Side-chain swaps in a minibinder against ParE

The target is the plasmid stabilization protein ParE from Roseovarius.

Target sequence: MPGSYRFSRRTAERLSEIATWTNATFGPAQADRCERLFIDRLAALTEGRVQTRPLSRLTGAAHHETLTTLKVGRHLLILLPEPQGWVVIDILHDAQNLTDRDFDQEEP

Starting minibinder: MEIEEMNLEEFIEELKKVLKAKKLSPSTFTRLYVKMRKIVEEKGEEEFKELIEAFVELIKKYGETNKYYRAFIKSNEELYELLKKYKEKQ

Here is the predicted structure of the unmutated complex.
């Protein structure tokens, strides 16, 4: 799986939306830093320095056996492995908050 | 002014400014690419020859050696083939 990656049309839109929102909210320096998080994480992936997690382990109920995930800050990349590398097919947000919500009934 | 709010003339001038700059931030590139894609999808190629040529120059300057930018360029097959067509004519 080492080598390259490409983006689906939806992922390209998601990344642009994140960049636009971050730029409008926090300015261009922060937007650039956020985009570099994606760049660095994808580089780590293609170089074999990080591992992906099956999507099915995150969703429980959804069945996408060929899909894996990679966390980038507060975002979750949805990945399709291919012989030449990876397709990033979508980006979700706030997946960590859904996990934390499962335990809210026991709050201090 | 936000890239997403620019009209066609403003967007072409922004591309020319970026071509003169010493570097191109990734967040600026992603927003320029998606705006270019939306314009091309909404209107025909003939209306945008100057815009397409400017974007080809941007890709030649910044895009050919950068894996992240290439992933964006390849995210839309129709636009990718259009950009290739204009690049080969130069």

Every structure and binding effect described here, however plausible, is a computed prediction and has not been measured.

1. Gain, loss or no change from S27D, in the binder's second helix? Result: a large predicted loss against the starting design, which stays the reference (the best design so far). Ser27 rests against the target's Ala31, and with aspartate there the binder has no reliable placement. A negative charge may be unwelcome near the target's Asp32 and Glu35, though no new contacts are available to confirm this.

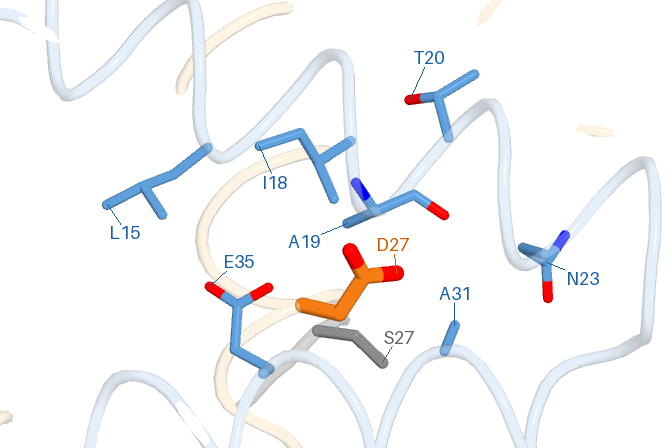
S27D laid onto the reference pose, with the old side chain in gray, the new in orange, and target residues including Ala31 and Glu35 in blue. Here and below, any dashes link polar atoms that lie close in one sampled model; the description keeps to bonds found in a majority of the models.

2. Does Y68R, in the fourth helix, make this a better binder? Result: no, it is predicted to be worse. Tyr68 lies against the target's Tyr5, Phe7, Ile39 and Leu42 and hydrogen-bonds to its Glu35. Arginine instead forms a salt bridge with target Asp40, touches Ala43 and comes near the like-charged Arg49. The new ion pair probably cannot repay the cost of leaving a hydrophobic patch.

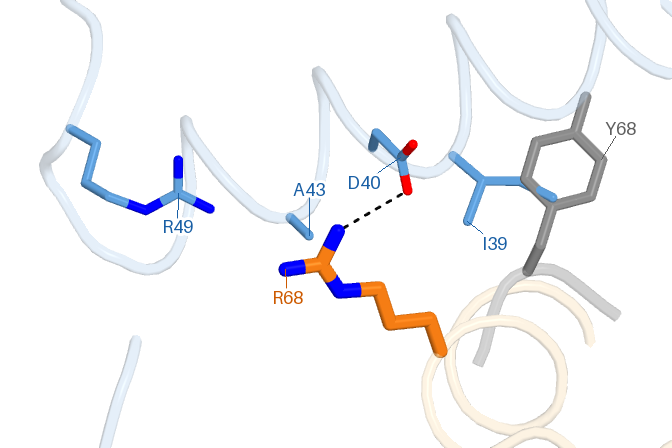
Y68R, with the old binder laid onto the new pose beside target Ile39, Asp40, Ala43 and Arg49.

3. If a variant with L24A, R37L and L79F were built, would it beat the reference at binding ParE? Result: most likely yes, by prediction, and it becomes the reference. In the second helix, Arg37 pairs with target Glu13 but also sits close to the positive Arg9. Leucine gives up the salt bridge and leans on Arg9, plausibly replacing repulsion with packing. Binder positions 24, in a loop, and 79, in the fifth helix, make no lasting target contact before or after, while the binder's Ile3 replaces Glu4 against target Thr20. No single swap can be credited, since all three arrive together.

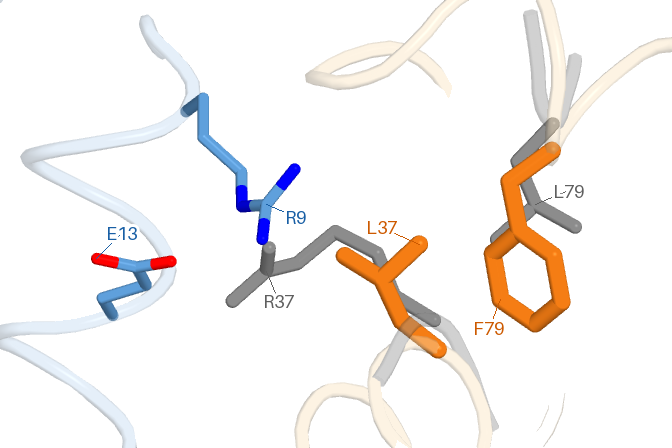
R37L and L79F, with target Arg9 and Glu13.

4. Gain, loss or no change from R31Y, in the second helix? Result: a large computed loss. Arg31 lies along the target's Ala19 and Thr20, whereas tyrosine only grazes Ser16 and Thr20. The binder's Ile3 also leaves Thr20. A rigid ring seems unable to follow this helical surface as the long, flexible arginine does.

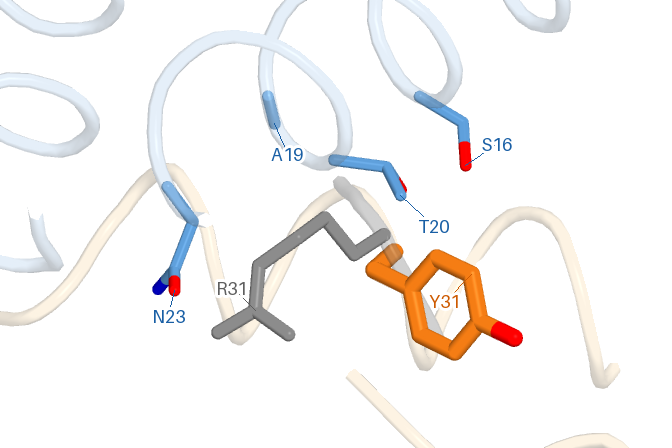
R31Y, with target Ser16, Ala19, Thr20 and Asn23.

5. Does A71G, in the fourth helix, improve the binder? Result: no, its modelled binding is weaker. Ala71 fits against the target strand at Tyr5, Arg6 and Phe7, which glycine hardly reaches, and the binder's Thr30 stops packing against target Glu35. Removing the methyl group probably leaves a gap, and glycine may also loosen the helix.

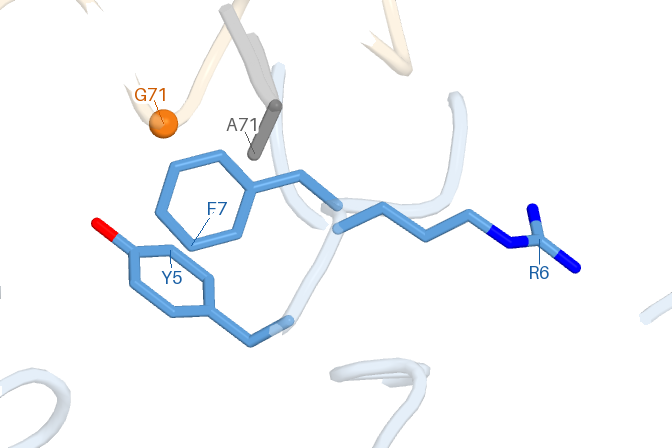
A71G, with target Tyr5, Arg6 and Phe7.

6. Would a variant carrying S25N, L37F and E41L outdo the reference? Result: probably not; it is predicted to fall short. Ser25, in the loop before the second helix, hydrogen-bonds to target Asp32, which asparagine merely touches. Within that helix, Leu37 packs against target Arg9 and Glu41 forms a salt bridge with it, but neither replacement holds a target contact. Elsewhere, the binder's Tyr69 takes over from Tyr68 in bonding to target Glu35. Letting go of Arg9 is a plausible cost, though the swaps are not separated here.

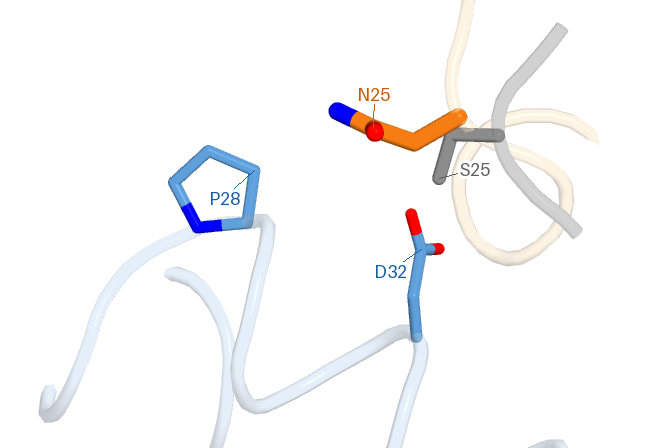
S25N, with target Pro28 and Asp32.

7. Gain, loss or no change from P26Y, at the start of the second helix? Result: a large predicted loss. Pro26 sits against the target's Asp32 and Glu35, and the tyrosine variant cannot be placed with any certainty. Proline is compact and suits the first turn of a helix, so a bulky ring may disturb either the fit or the local shape.

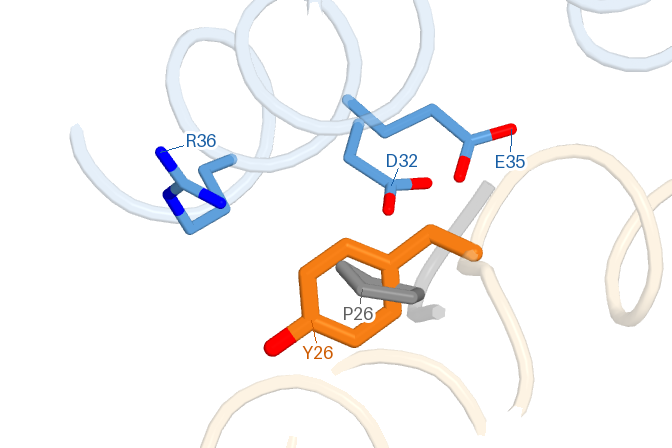
P26Y, with target Asp32, Glu35 and Arg36.

8. Does E41A make this a better binder? Result: no, it is computed to be far worse. Alanine cannot keep Glu41's salt bridge to target Arg9, and the binder's Leu37 loses its contact with that arginine too. The binder's Glu4 returns to target Thr20 in place of Ile3. As a lone swap, this is good reason to infer that the charge pair anchors this end of the helix.

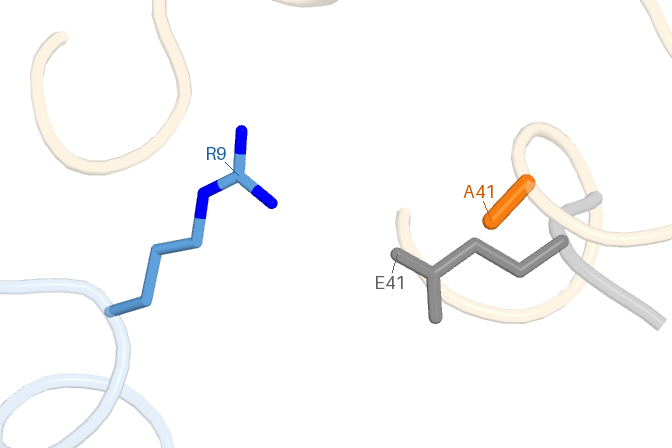
E41A, with target Arg9.

9. If L37N, E41W and S75L were built together, would the variant beat the reference? Result: probably not; it is expected to fall far short. The reference holds target Arg9 with Leu37 and Glu41, while Ser75, in the fourth helix, touches target Phe7. The variant yields no trustworthy complex. Removing Glu41 may be enough to explain this, so little can be concluded about the other two swaps.

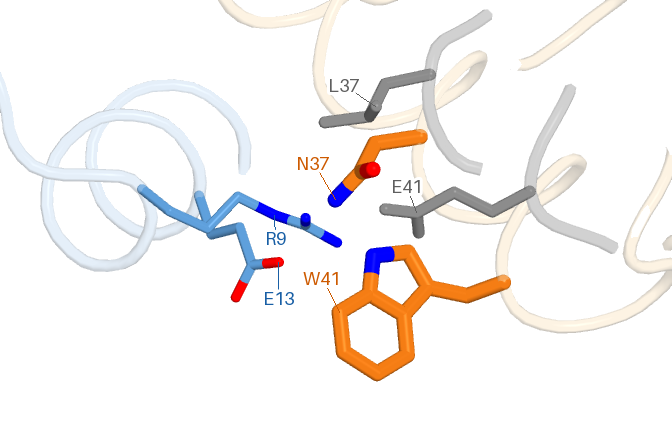
E41W and L37N laid onto the reference pose, with target Arg9 and Glu13.

10. Gain, loss or no change from L37K? Result: a large loss in predicted binding. Leu37 rests on target Arg9, and with lysine the binder finds no convincing position. Repulsion between positive charges is a likely contributor. It cannot be the whole story, since the starting design accommodates arginine here, perhaps helped by its salt bridge to target Glu13.

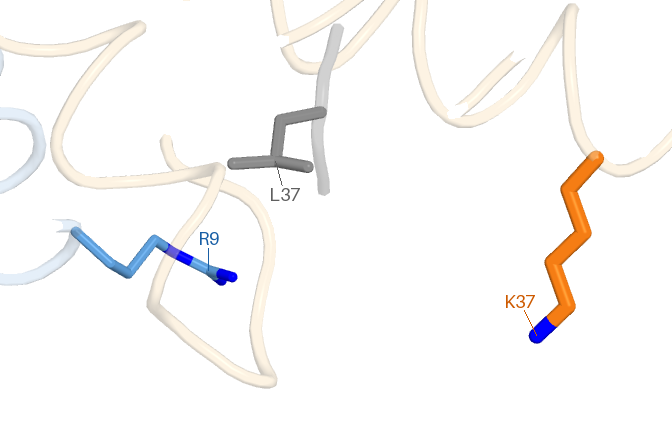
L37K laid onto the reference pose, with target Arg9.

11. Does F72I, in the fourth helix, improve the binder? Result: yes, it is predicted to, and this variant becomes the reference. Phe72 contacts the target's Phe7, Ala12 and Leu15. Isoleucine keeps Phe7 and Leu15, and the binder's Tyr68 now reaches Leu15 as well. Some packing is lost elsewhere, against target Arg6, Thr20 and Glu35. The smaller hydrophobic side chain may let the helix settle more comfortably, though the contacts alone do not establish why it helps.

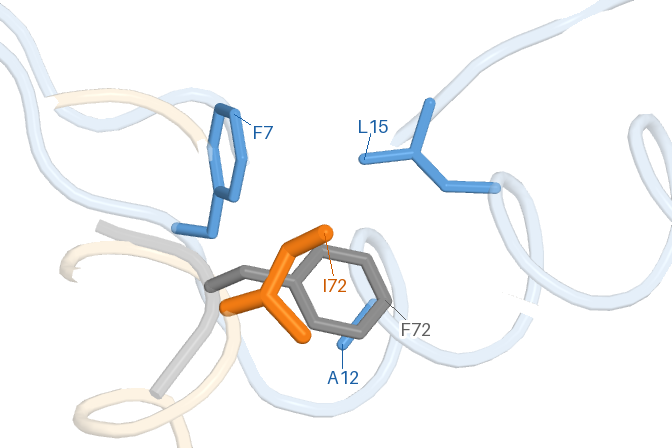
F72I, with target Phe7, Ala12 and Leu15.

12. Would a variant with V34R, in the second helix, bind more tightly than the reference? Result: probably not; the prediction puts it far behind. Val34 nestles against the target's Glu13 and Ser16, while arginine finds no stable partner. The binder shifts, and its Leu37 and Glu41 both part from target Arg9. There appears to be too little room for a long, charged side chain.

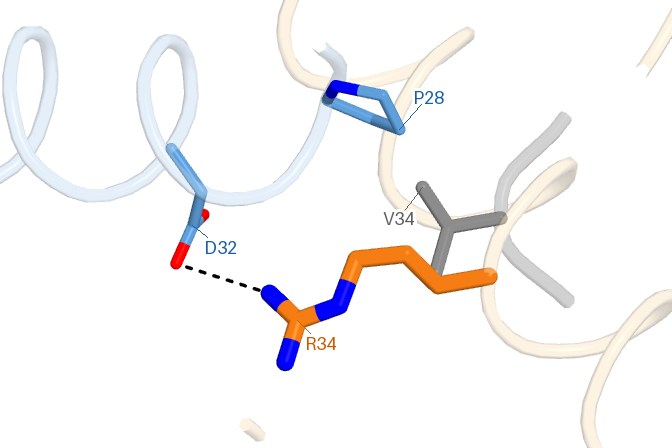
V34R, with the old binder laid onto the new pose beside target Pro28 and Asp32.

13. Gain, loss or no change from M1Y, S25P and Y68F together? Result: essentially no predicted change, so the reference stands. At the binder's N-terminus, Met1 has no regular partner, whereas tyrosine touches the target's Ile18, Trp21, His75 and His93 and hydrogen-bonds to His75. Pro25 loses serine's hydrogen bond and only brushes target Asp32. Phe68 keeps all of Tyr68's packing and its backbone hydrogen bond to target Tyr5, suggesting that the ring matters more than the hydroxyl. The swaps may each be neutral, or their effects may cancel.

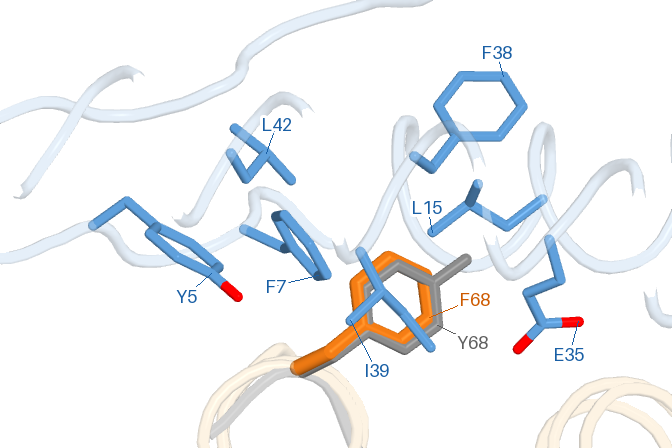
Y68F, with target Tyr5, Phe7, Leu15, Glu35, Phe38, Ile39 and Leu42.

14. Does S25D make this a better binder? Result: no, the computed binding is far worse. Serine's hydrogen bond to target Asp32 gives way to two negative charges side by side. Proline also gives up that bond without an overall penalty, albeit alongside other swaps, so repulsion is the likelier cause here.

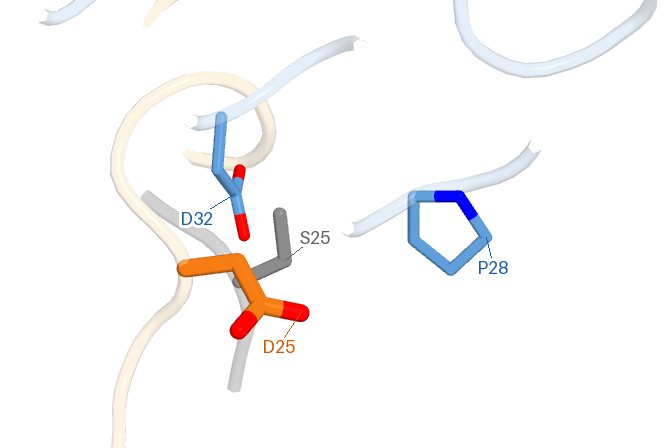
S25D, with target Pro28 and Asp32.

15. If the I3W variant were built, would it beat the reference? Result: probably not; they are predicted to be about even, and the swap is not kept. In the current reference, Ile3 sits in the N-terminal loop without a persistent target contact, and tryptophan makes none either. Extra hydrophobic surface presumably offers little when it has nothing to rest on.

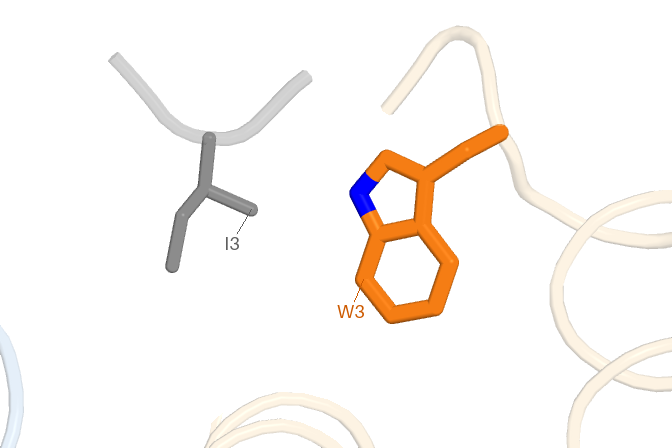
I3W, with the old binder laid onto the new pose and no target residue near enough to draw.

16. Gain, loss or no change from K67T, Y68M and S75I, all in the fourth helix? Result: a large predicted loss. In the reference, Lys67 lies on target Tyr5, Tyr68 fills the hydrophobic patch, and Ser75 meets target Phe7. No dependable binding arrangement emerges for the variant. Losing the ring at position 68 would fit the Y68R outcome, but the branched threonine and isoleucine could also strain the helix or its fit.

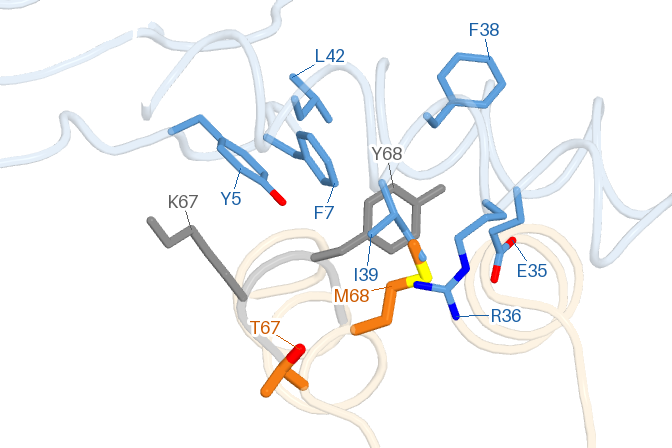
Y68M and K67T laid onto the reference pose, with target residues including Tyr5, Phe7, Glu35 and Ile39.

The best design is the reference from variant 11, which carries L24A, R37L, F72I and L79F. It is predicted to bind far better than the starting design, and its interface is modelled with confidence.

Final sequence: MEIEEMNLEEFIEELKKVLKAKKASPSTFTRLYVKMLKIVEEKGEEEFKELIEAFVELIKKYGETNKYYRAIIKSNEEFYELLKKYKEKQ

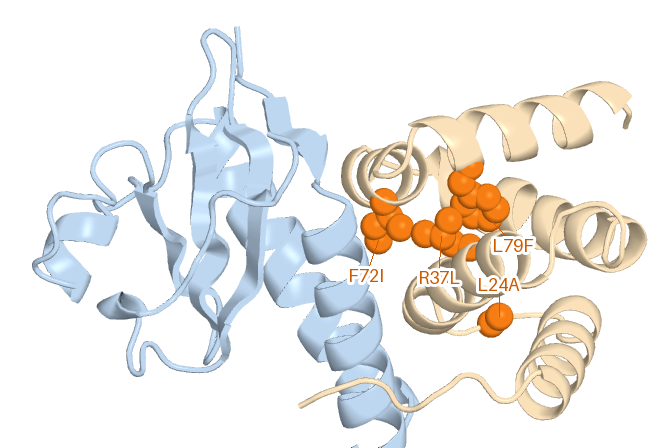
The final complex, with the target in pale blue, the binder in pale orange, and side chains that differ from the start as orange spheres.

The predictions favor a binder that meets ParE with two helices. The fourth helix covers the target's hydrophobic patch, with an aromatic ring at binder position 68 against Phe7, Leu15, Phe38, Ile39 and Leu42. Beside it, isoleucine is preferred to phenylalanine at 72, and alanine to glycine at 71. The binder's Lys67, Tyr69 and Ser75 complete this face, though none is tested alone.

Along the second helix, the predictions favor glutamate at 41 to pair with target Arg9, leucine at 37 to lie against it, compact valine at 34 and flexible arginine at 31. Near the target's acidic Asp32 and Glu35, they favor small, uncharged residues at binder positions 25 to 27. They argue against negative charge at 25 or 27, lysine at 37, large side chains at 26 or 34, tyrosine at 31, and giving up either the acid at 41 or the ring at 68.